# Mutating a minibinder against the cell shape protein CcmA

The target is cell shape determination protein CcmA from Gammaproteobacteria bacterium SG8_31: MTVAEGNTFSGNAATINGNVKVEKDADASESSFKTVNGNVVVEDGARVRDCATVNGSVKIGDRTKAGDLRTVNGDMRVGRDARVDGHIQLVNGSVDLAPGSEVLGDVGTVNGLIEMRSARVEGDIKNTNGGMMILEGSEVFGDLTVKEAGDDPHTKPPKIVVGEGVRIRGKLVFERPVELYVHDTAEIGPVTGAKVNRYSGSETG

The starting design is a 71-residue minibinder: MELEIELPGGKRLKIRREESGDELTLYVYHKPPDKDWQPIAKVTLPAKASEEDIREAIRMTVDIIKDVLEQ

Modelled complex:
């Protein structure tokens, strides 16, 4: 299912099996795009409300606007200078916030990496496994939490990197063992549950 | 274990969890009002996921499928 480039679209799109695509500059700001088995792709400059899938990825292109973004099994990519007015919620998958992107709500997964480069999250950030890479001057206004894991002695501590120029205004709460690295130039709130390993130089800890 | 959920319009969902090796699979079935059960989704999680994480996966899966079926 596809919303054509540059068109205005009203209503919602939903399918059980199949992909949903919103092409460049489409104006569907009041419309939600959902599938069960398939991907949701919103091309550059398009405006949509909510996007969700169960088995598949959600990709939001550059300079887009979107509401809530959700997937159970799949990755979430938010393009350069995109704006997400809602929450990003995953279970099994990683989140990639490109430079200039902004999320007004929370960002969470359970099993997956949260990666930000020169990006902004106004809400909270959390996961359980997979680690976090908050890099290149990114800013988080809420709390950063790594949740308590299940009883699995084979799981390595996830790596949490707070890179050069990053600001985390809320608390950093670690409910499980993690490897926490914070660049000397980063500014963070109070830390509970982890040793802070400060580093300098290159942004990889 | 199976979980059955009634939806508006006489529709129903059923989730059956099954563990095999290192994976836990949620098999999700939909029953339209005038038809038999049809598979609608298969959601795979690590077998060692916490019960809280499994409940969250089920909740999100049900919520998204409910939204799709109500369109």
């Amino acid at each position: 299912m596809t919303v054509a480039e540059g068109n205005t679209f009203s209503g919602n799109a939903a399918t059980i099996n199949g992909n949903v695509k919103v092409e460049k500059d489409a104006d569907a700001s009041e419309s939600s795009f959902k599938t069960v088995n398939g991907n949701v792709v919103v091309e550059d400059g398009a405006r949509v409300r909510d996007c969700a899938t169960v088995n598949g990825s959600v990709k939001i292109g550059d300079r887009t606007k979107a509401g809530d973004l959700r997937t159970v099994n799949g990755d979430m990519r938010v393009g350069r200078d995109a704006r997400v007015d809602g929450h990003i919620q995953l279970v099994n998958g990683s989140v990639d916030l490109a430079p200039g992107s902004e999320v007004l709500g929370d960002v969470g997964t359970v099993n997956g990496l949260i990666e930000m480069r020169s990006a902004r999250v106004e809400g909270d950030i959390k996961n359980t496994n997979g680690g976090m890479m908050i890099l290149e001057g990114s800013e988080v206004f809420g709390d950063l939490t790594v949740k308590e894991a299940g009883d699995d002695p084979h799981t390595k501590p996830p790596k949490i990197v707070v890179g050069e120029g990053v600001r985390i205004r809320g608390k950093l709460v670690f409910e499980r063992p993690v490897e926490l690295y914070v660049h000397d130039t980063a500014e963070i709130g109070p830390v509970t549950g982890a040793k802070v390993n400060r580093y300098s130089g290159s942004e990889t800890g | 274990m199976e979980l059955e959920i009634e939806l508006p319009g006489g529709k129903r969902l059923k989730i059956r969890r099954e563990e095999s090796g290192d994976e836990l699979t949620l098999y999700v079935y939909h029953k339209p009002p005038d038809k038999d059960w049809q598979p609608i989704a298969k959601v795979t999680l690590p077998a060692k996921a916490s019960e809280e994480d499994i409940r969250e996966a089920i909740r999100m899966t049900v919520d998204i499928i409910k939204d799709v079926l109500e369109q």

The site spans a series of target strands and loops, with a hydrophobic row (Ile16, Val36, Val54, Val72, Val91, Val110) beside a row of asparagines (Asn37, Asn55, Asn73, Asn92, Asn111). The binder's fourth strand makes backbone hydrogen bonds along the asparagines. Its helix lies along the valines and forms salt bridges to target Lys147 at one end and Lys34 and Arg70 at the other. All structures and outcomes here are computed predictions, untested by experiment.

Each design is made from, and compared with, the best so far, called the parent sequence.

## 1. Leu45→Phe and Ala57→Ser

Binder Leu45, on the fourth strand, grazes target Val91 and Asn92, while Ala57 in the helix rests on the same valine. The design ranks about level with the parent sequence, which stays. The phenylalanine reaches target Val72 and Val91 and the serine keeps alanine's contact, but binder Met60 loses Val91, so gains and losses may cancel.

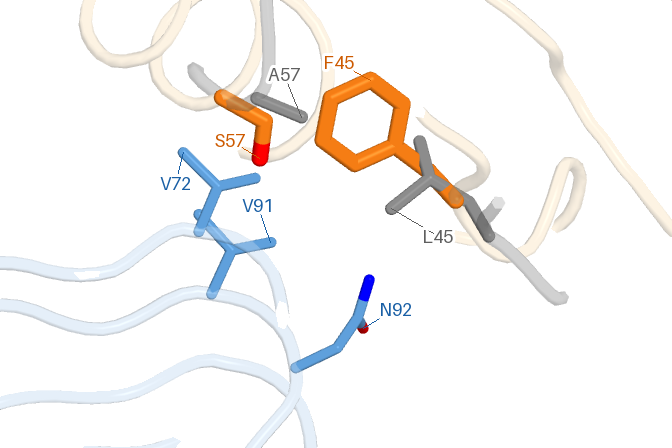
Leu45→Phe and Ala57→Ser beside target Val72, Val91 and Asn92, with old side chains gray, new ones orange and target residues blue. Throughout, dashed lines are the polar contacts of just the one model drawn; the discussion ignores those that don't recur across predictions.

## 2. Ala57→Lys and Val68→Tyr

In the binder's helix, Ala57 meets target Val91, and Val68 nestles among target Ala14, Thr15, Lys34, Thr35 and Val36. This pair ranks far worse and is dropped. The binder shifts: the lysine lies against target Val72, the tyrosine meets target Ala14 and Ile16, and binder Ile40 loses its packing and backbone hydrogen bond. Either larger side chain may be too bulky for this face of the helix.

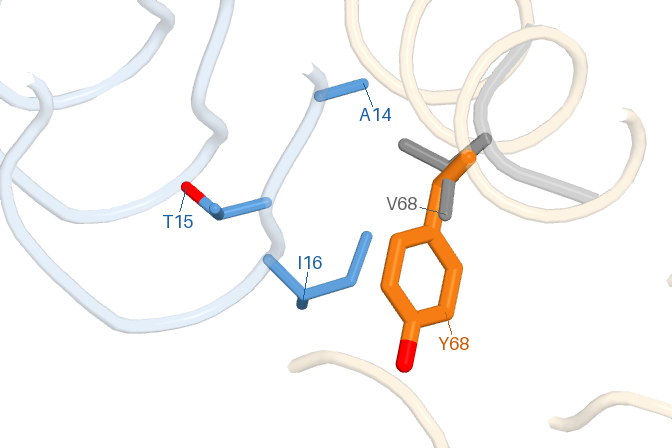
Val68→Tyr near target Ala14, Thr15 and Ile16, with the old binder laid onto the new pose.

## 3. Asp34→Gly

Binder Asp34 sits in a loop with no lasting target contact. The ranking is essentially unchanged, and the aspartate stays. Glycine makes no steady contact either, probably because the loop is too far from the site.

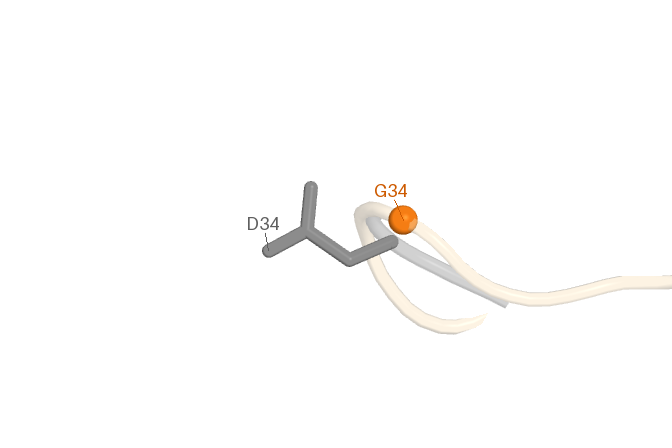
Asp34→Gly, with no target residue close enough to draw.

## 4. Ile40→Thr and Pro46→Arg

On the binder's fourth strand, Ile40 touches target Ile16 and bonds through its backbone to target Asn37, while Pro46 skims target Asn92 and Asn111. The design ranks much like the parent sequence and is not kept. Threonine preserves isoleucine's interactions, and arginine adds a salt bridge to target Asp152. Ion pairs must compete with water, which may explain why this one brings no evident gain.

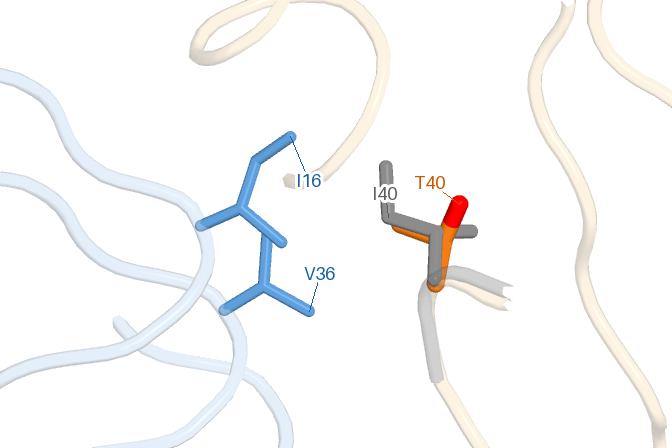
Ile40→Thr beside target Ile16 and Val36.

## 5. Lys42→Asn

Binder Lys42, on the same strand, makes a backbone hydrogen bond to target Asn55. Predicted binding stays about the same, so the lysine remains. Asparagine makes the same bond, as expected of an interaction that uses only the binder's main chain.

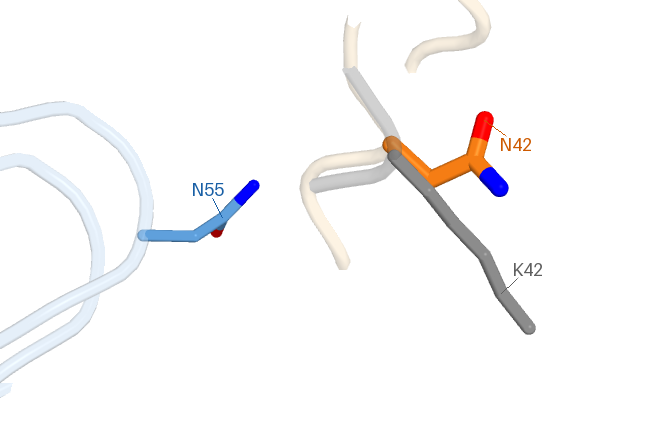
Lys42→Asn beside target Asn55.

## 6. Asp63→Asn and Gln71→Ala

Asp63 in the binder's helix brushes target Arg70. The binder's last residue, Gln71, hydrogen-bonds to target Asn12 and leans on target Ala14. The ranking hardly moves, and neither mutation is kept. Asparagine stays at the fringe of Arg70, while alanine gives up the hydrogen bond, suggesting that this terminal bond contributes little.

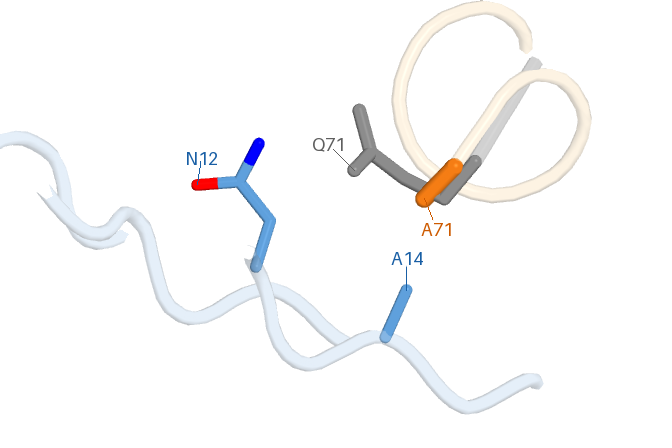
Gln71→Ala beside target Asn12 and Ala14.

## 7. Pro46→Tyr and Val68→Gly

Binder Pro46 lightly touches target Asn92 and Asn111, and binder Val68 fills the patch around target Ala14 and Thr35. The design is predicted to bind far more weakly and is discarded. Tyrosine settles against both asparagines, but glycine leaves the patch nearly empty, and binder Asp67 loses its salt bridge to target Arg70. Lost packing and glycine's tendency to loosen helices are likely causes, though the two mutations are not separated.

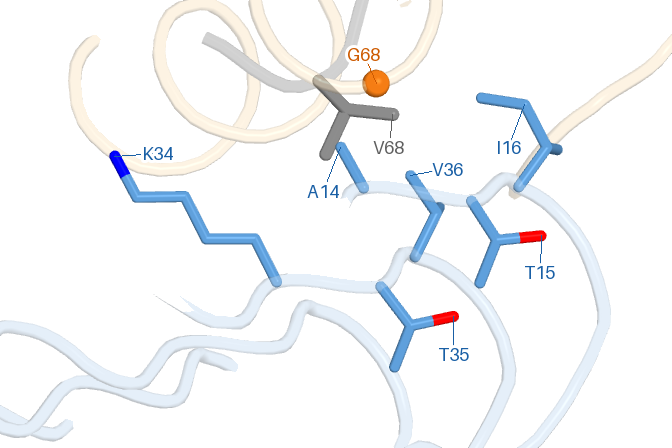
Val68→Gly among target Ala14, Thr15, Ile16, Lys34, Thr35 and Val36.

## 8. Lys48→Ser and Glu56→Leu

Binder Lys48, in the loop before the helix, just reaches target Asp152, and Glu56 in the helix has no steady partner on the target. This design ranks better and becomes the parent sequence. Serine sits against Asp152 and leucine against target Val91, while binder Val43, Pro46 and Val68 gain contact with target Val72, Asn111 and Ile16, respectively. Trading a charge for a nonpolar group beside the valine row plausibly helps, but the serine may share the credit.

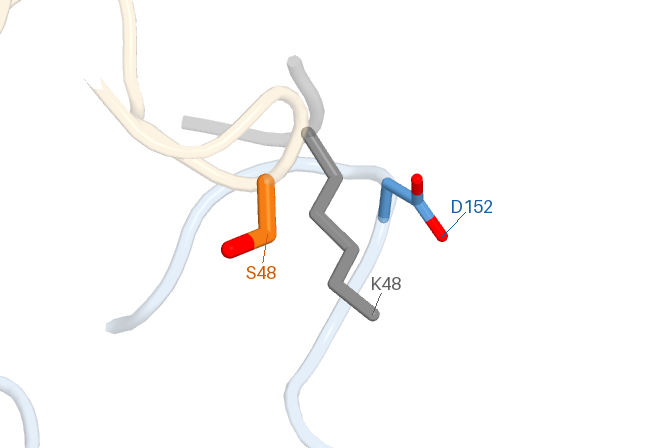
Lys48→Ser beside target Asp152.

## 9. Thr44→Ile

In the new parent sequence, strand residue Thr44 makes a backbone hydrogen bond to target Asn92. The mutant ranks about the same and is set aside. Isoleucine retains the bond, and since both residues are β-branched, they probably suit the strand similarly.

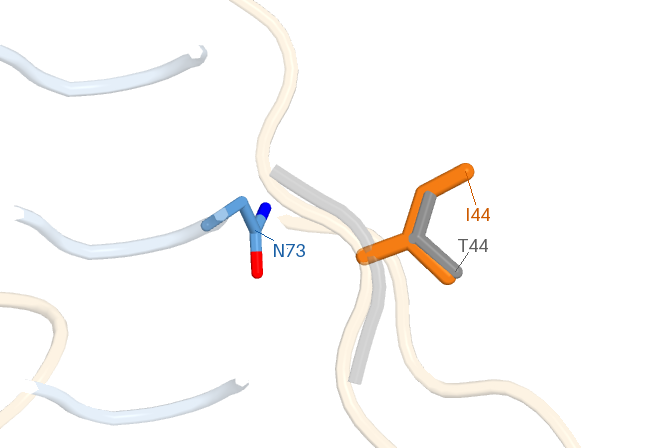
Thr44→Ile beside target Asn73.

## 10. Pro8→Lys and Thr44→Ile

Binder Pro8, in the first strand, has no stable target contact, and binder Thr44 bonds to target Asn92. Changing both leaves the ranking about where it was, and the parent sequence stands. The backbone bond persists and the lysine finds no target partner, consistent with neither side chain mattering much to the interface.

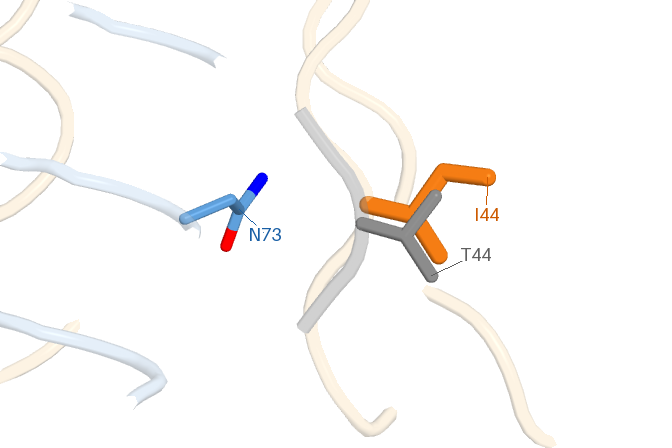
Thr44→Ile in the double mutant, beside target Asn73.

## 11. Ser50→His and Val68→Tyr

Binder loop residue Ser50 grazes target Gly150, while binder Val68 spans target Ala14 to Ile16 and Lys34 to Val36. The result ranks far worse and is dropped. Histidine remains as peripheral as serine, but tyrosine loses the whole Lys34 to Val36 side of the patch. Binder Leu56, Ile64 and Ile65 also shed contacts. As in design 2, the ring may be too large to let the helix sit closely, although it is never tested alone.

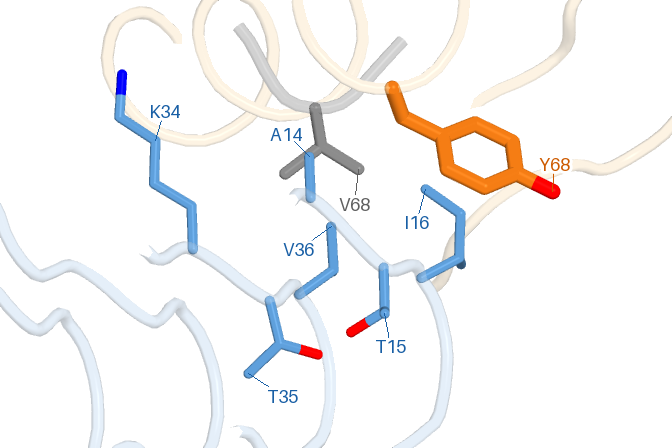
Val68→Tyr among target Ala14, Thr15, Ile16, Lys34, Thr35 and Val36.

## 12. Ala49→Leu

Binder Ala49, in the loop before the helix, makes no persistent target contact. The mutant is predicted to bind more tightly and takes over as the parent sequence. Leucine only brushes target Val91, Val110 and Gly150, and binder Thr44 regains a backbone hydrogen bond to target Asn73. The larger side chain may shelter the end of the valine row or steady the loop, but such light contacts do not fully explain the gain.

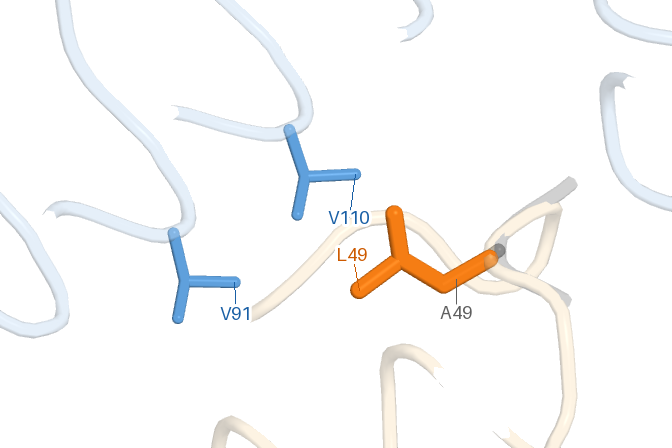
Ala49→Leu beside target Val91 and Val110.

## 13. Asp22→Leu and Leu56→Val

Binder Asp22 lies in a loop with no steady target contact, and binder Leu56 rests on target Val91. The design ranks on a par with the parent sequence and is not adopted. The new leucine stays clear of the target, the shorter valine scarcely reaches Val91, and binder Glu52 loses its salt bridge to target Lys147. Close packing at position 56 thus seems dispensable, at least with binder Leu49 present.

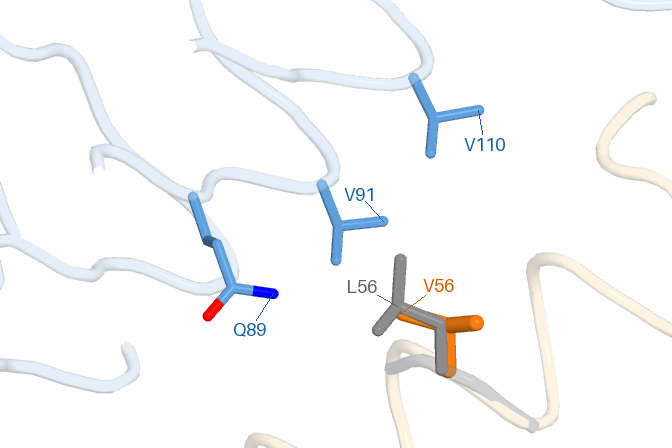
Leu56→Val near target Gln89, Val91 and Val110.

## 14. Val43→Tyr and Ser50→Tyr

Val43 on the binder's fourth strand skims target Val54, Asn55, Val72 and Asn73, and binder Ser50 skims target Gly150. There is no real change in rank, so neither mutation is kept. Binder Tyr43 lies against target Val54, Val72 and Asn73, while Tyr50 covers target Glu148 to Gly150, hydrogen-bonding to Glu148 and the Ala149 backbone. Binder Thr44 loses its bond to target Asn73, which may offset these additions.

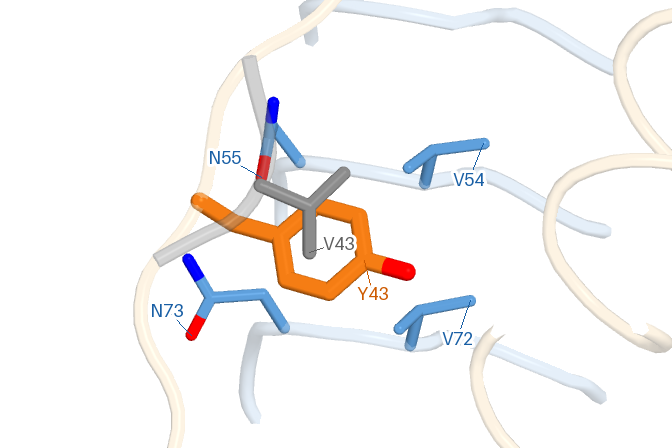
Val43→Tyr beside target Val54, Asn55, Val72 and Asn73.

## 15. Val68→Leu

Near the end of the helix, binder Val68 contacts target Ala14 to Ile16 and Lys34 to Val36. With leucine there, the design ranks worse, and valine stays. Leucine holds target Ala14, Lys34 and Thr35 but loses Thr15, Ile16 and Val36. This mutation isolates the position and suggests that hydrophobicity is not enough: the patch appears to suit valine's compact, β-branched shape.

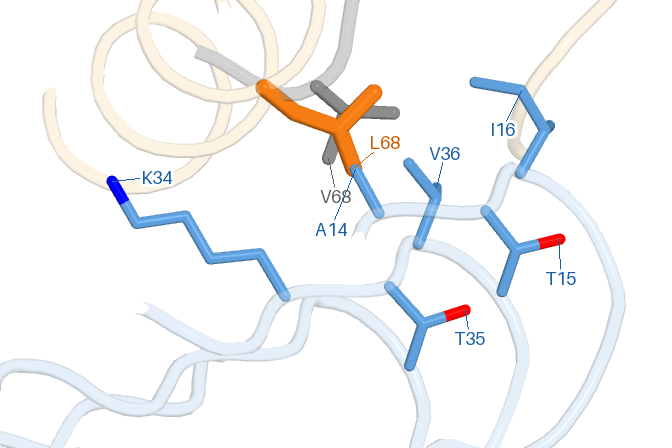
Val68→Leu among target Ala14, Thr15, Ile16, Lys34, Thr35 and Val36.

## 16. Thr61→Trp and Gln71→Asn

Binder Thr61, in mid-helix, sits on target Val54, and binder Gln71 on target Ala14. Predicted binding is far weaker, and the pair is rejected. Tryptophan still meets Val54, while asparagine hardly reaches Ala14. Binder Thr44, Glu52 and Leu56 lose their interactions with target Asn73, Lys147 and Val91, respectively. The bulky indole is the likelier cause, perhaps by wedging the surfaces apart, though the asparagine cannot be excluded.

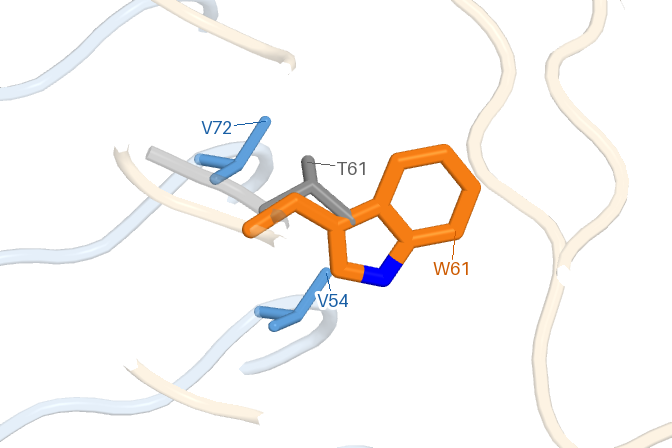
Thr61→Trp beside target Val54 and Val72.

## 17. Gln71→Ala

Binder Gln71, which leans on target Ala14, is now mutated alone. The design ranks about equal to the parent sequence, which is retained. Alanine keeps only a glancing contact with Ala14, supporting the inference that the terminal side chain adds little.

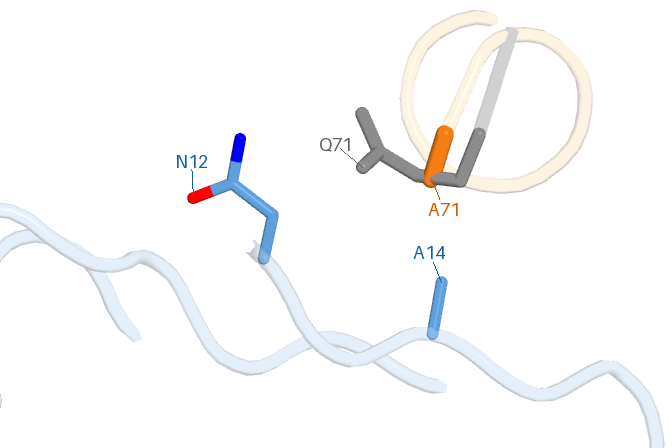
Gln71→Ala near target Asn12 and Ala14.

## 18. Ala57→Ile and Gln71→Glu

Binder Ala57 faces target Val91, and binder Gln71 touches target Ala14. The combination ranks far worse and is not carried forward. Isoleucine still meets Val91 and glutamate hydrogen-bonds to target Asn12, but binder Leu56 loses Val91 and binder Glu52 loses its salt bridge to target Lys147. These losses lie near position 57, which accepts serine in design 1, so crowding by isoleucine is a likely but unproven explanation.

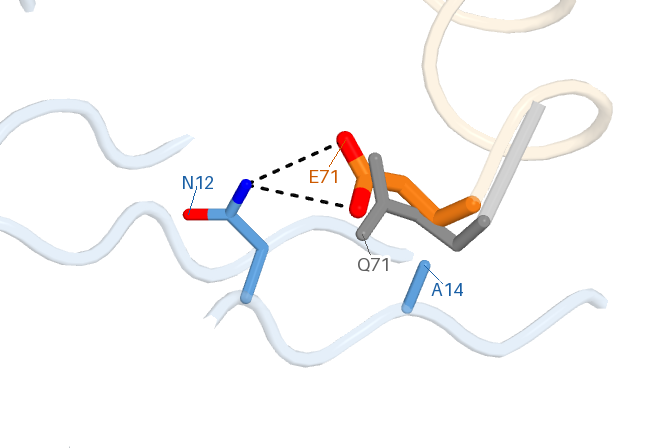
Gln71→Glu beside target Asn12 and Ala14.

## What this target wants from a binder

Design 12 is the best overall. It carries Lys48→Ser, Ala49→Leu and Glu56→Leu, ranks better than the start, and has a confidently predicted interface.

Its sequence is: MELEIELPGGKRLKIRREESGDELTLYVYHKPPDKDWQPIAKVTLPASLSEEDIRLAIRMTVDIIKDVLEQ

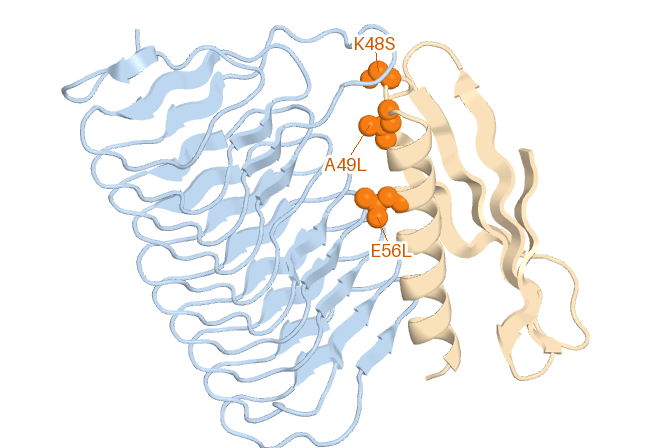
The final complex, with the target pale blue, the binder pale orange and the side chains that differ from the start as orange spheres.

The predictions favor a helix fitted closely to the target's hydrophobic row through binder Leu56, Ala57, Met60, Thr61, Ile64, Ile65 and Val68. The clearest preference is for valine at 68, where even leucine ranks worse. Paired mutations also point to a small residue at 57 and a modest one at 61. At the helix ends, binder Glu52 and Asp53 pair with target Lys147, and binder Asp67 with target Lys34 and Arg70.

Alongside, binder positions 40, 42 and 44 meet the target's asparagines through the backbone and tolerate the side chains tried. The gains come near target Val91 and Val110, from leucine at binder position 49 and from serine at 48 together with leucine at 56, where valine also appears acceptable.

The predictions argue against glycine or larger side chains at binder position 68, and against bulk at 57 or 61. Extra peripheral hydrogen bonds and salt bridges bring no clear benefit in these designs, so the favored course is to preserve the close fit of the helix and add nonpolar side chains at its edge, where there is room.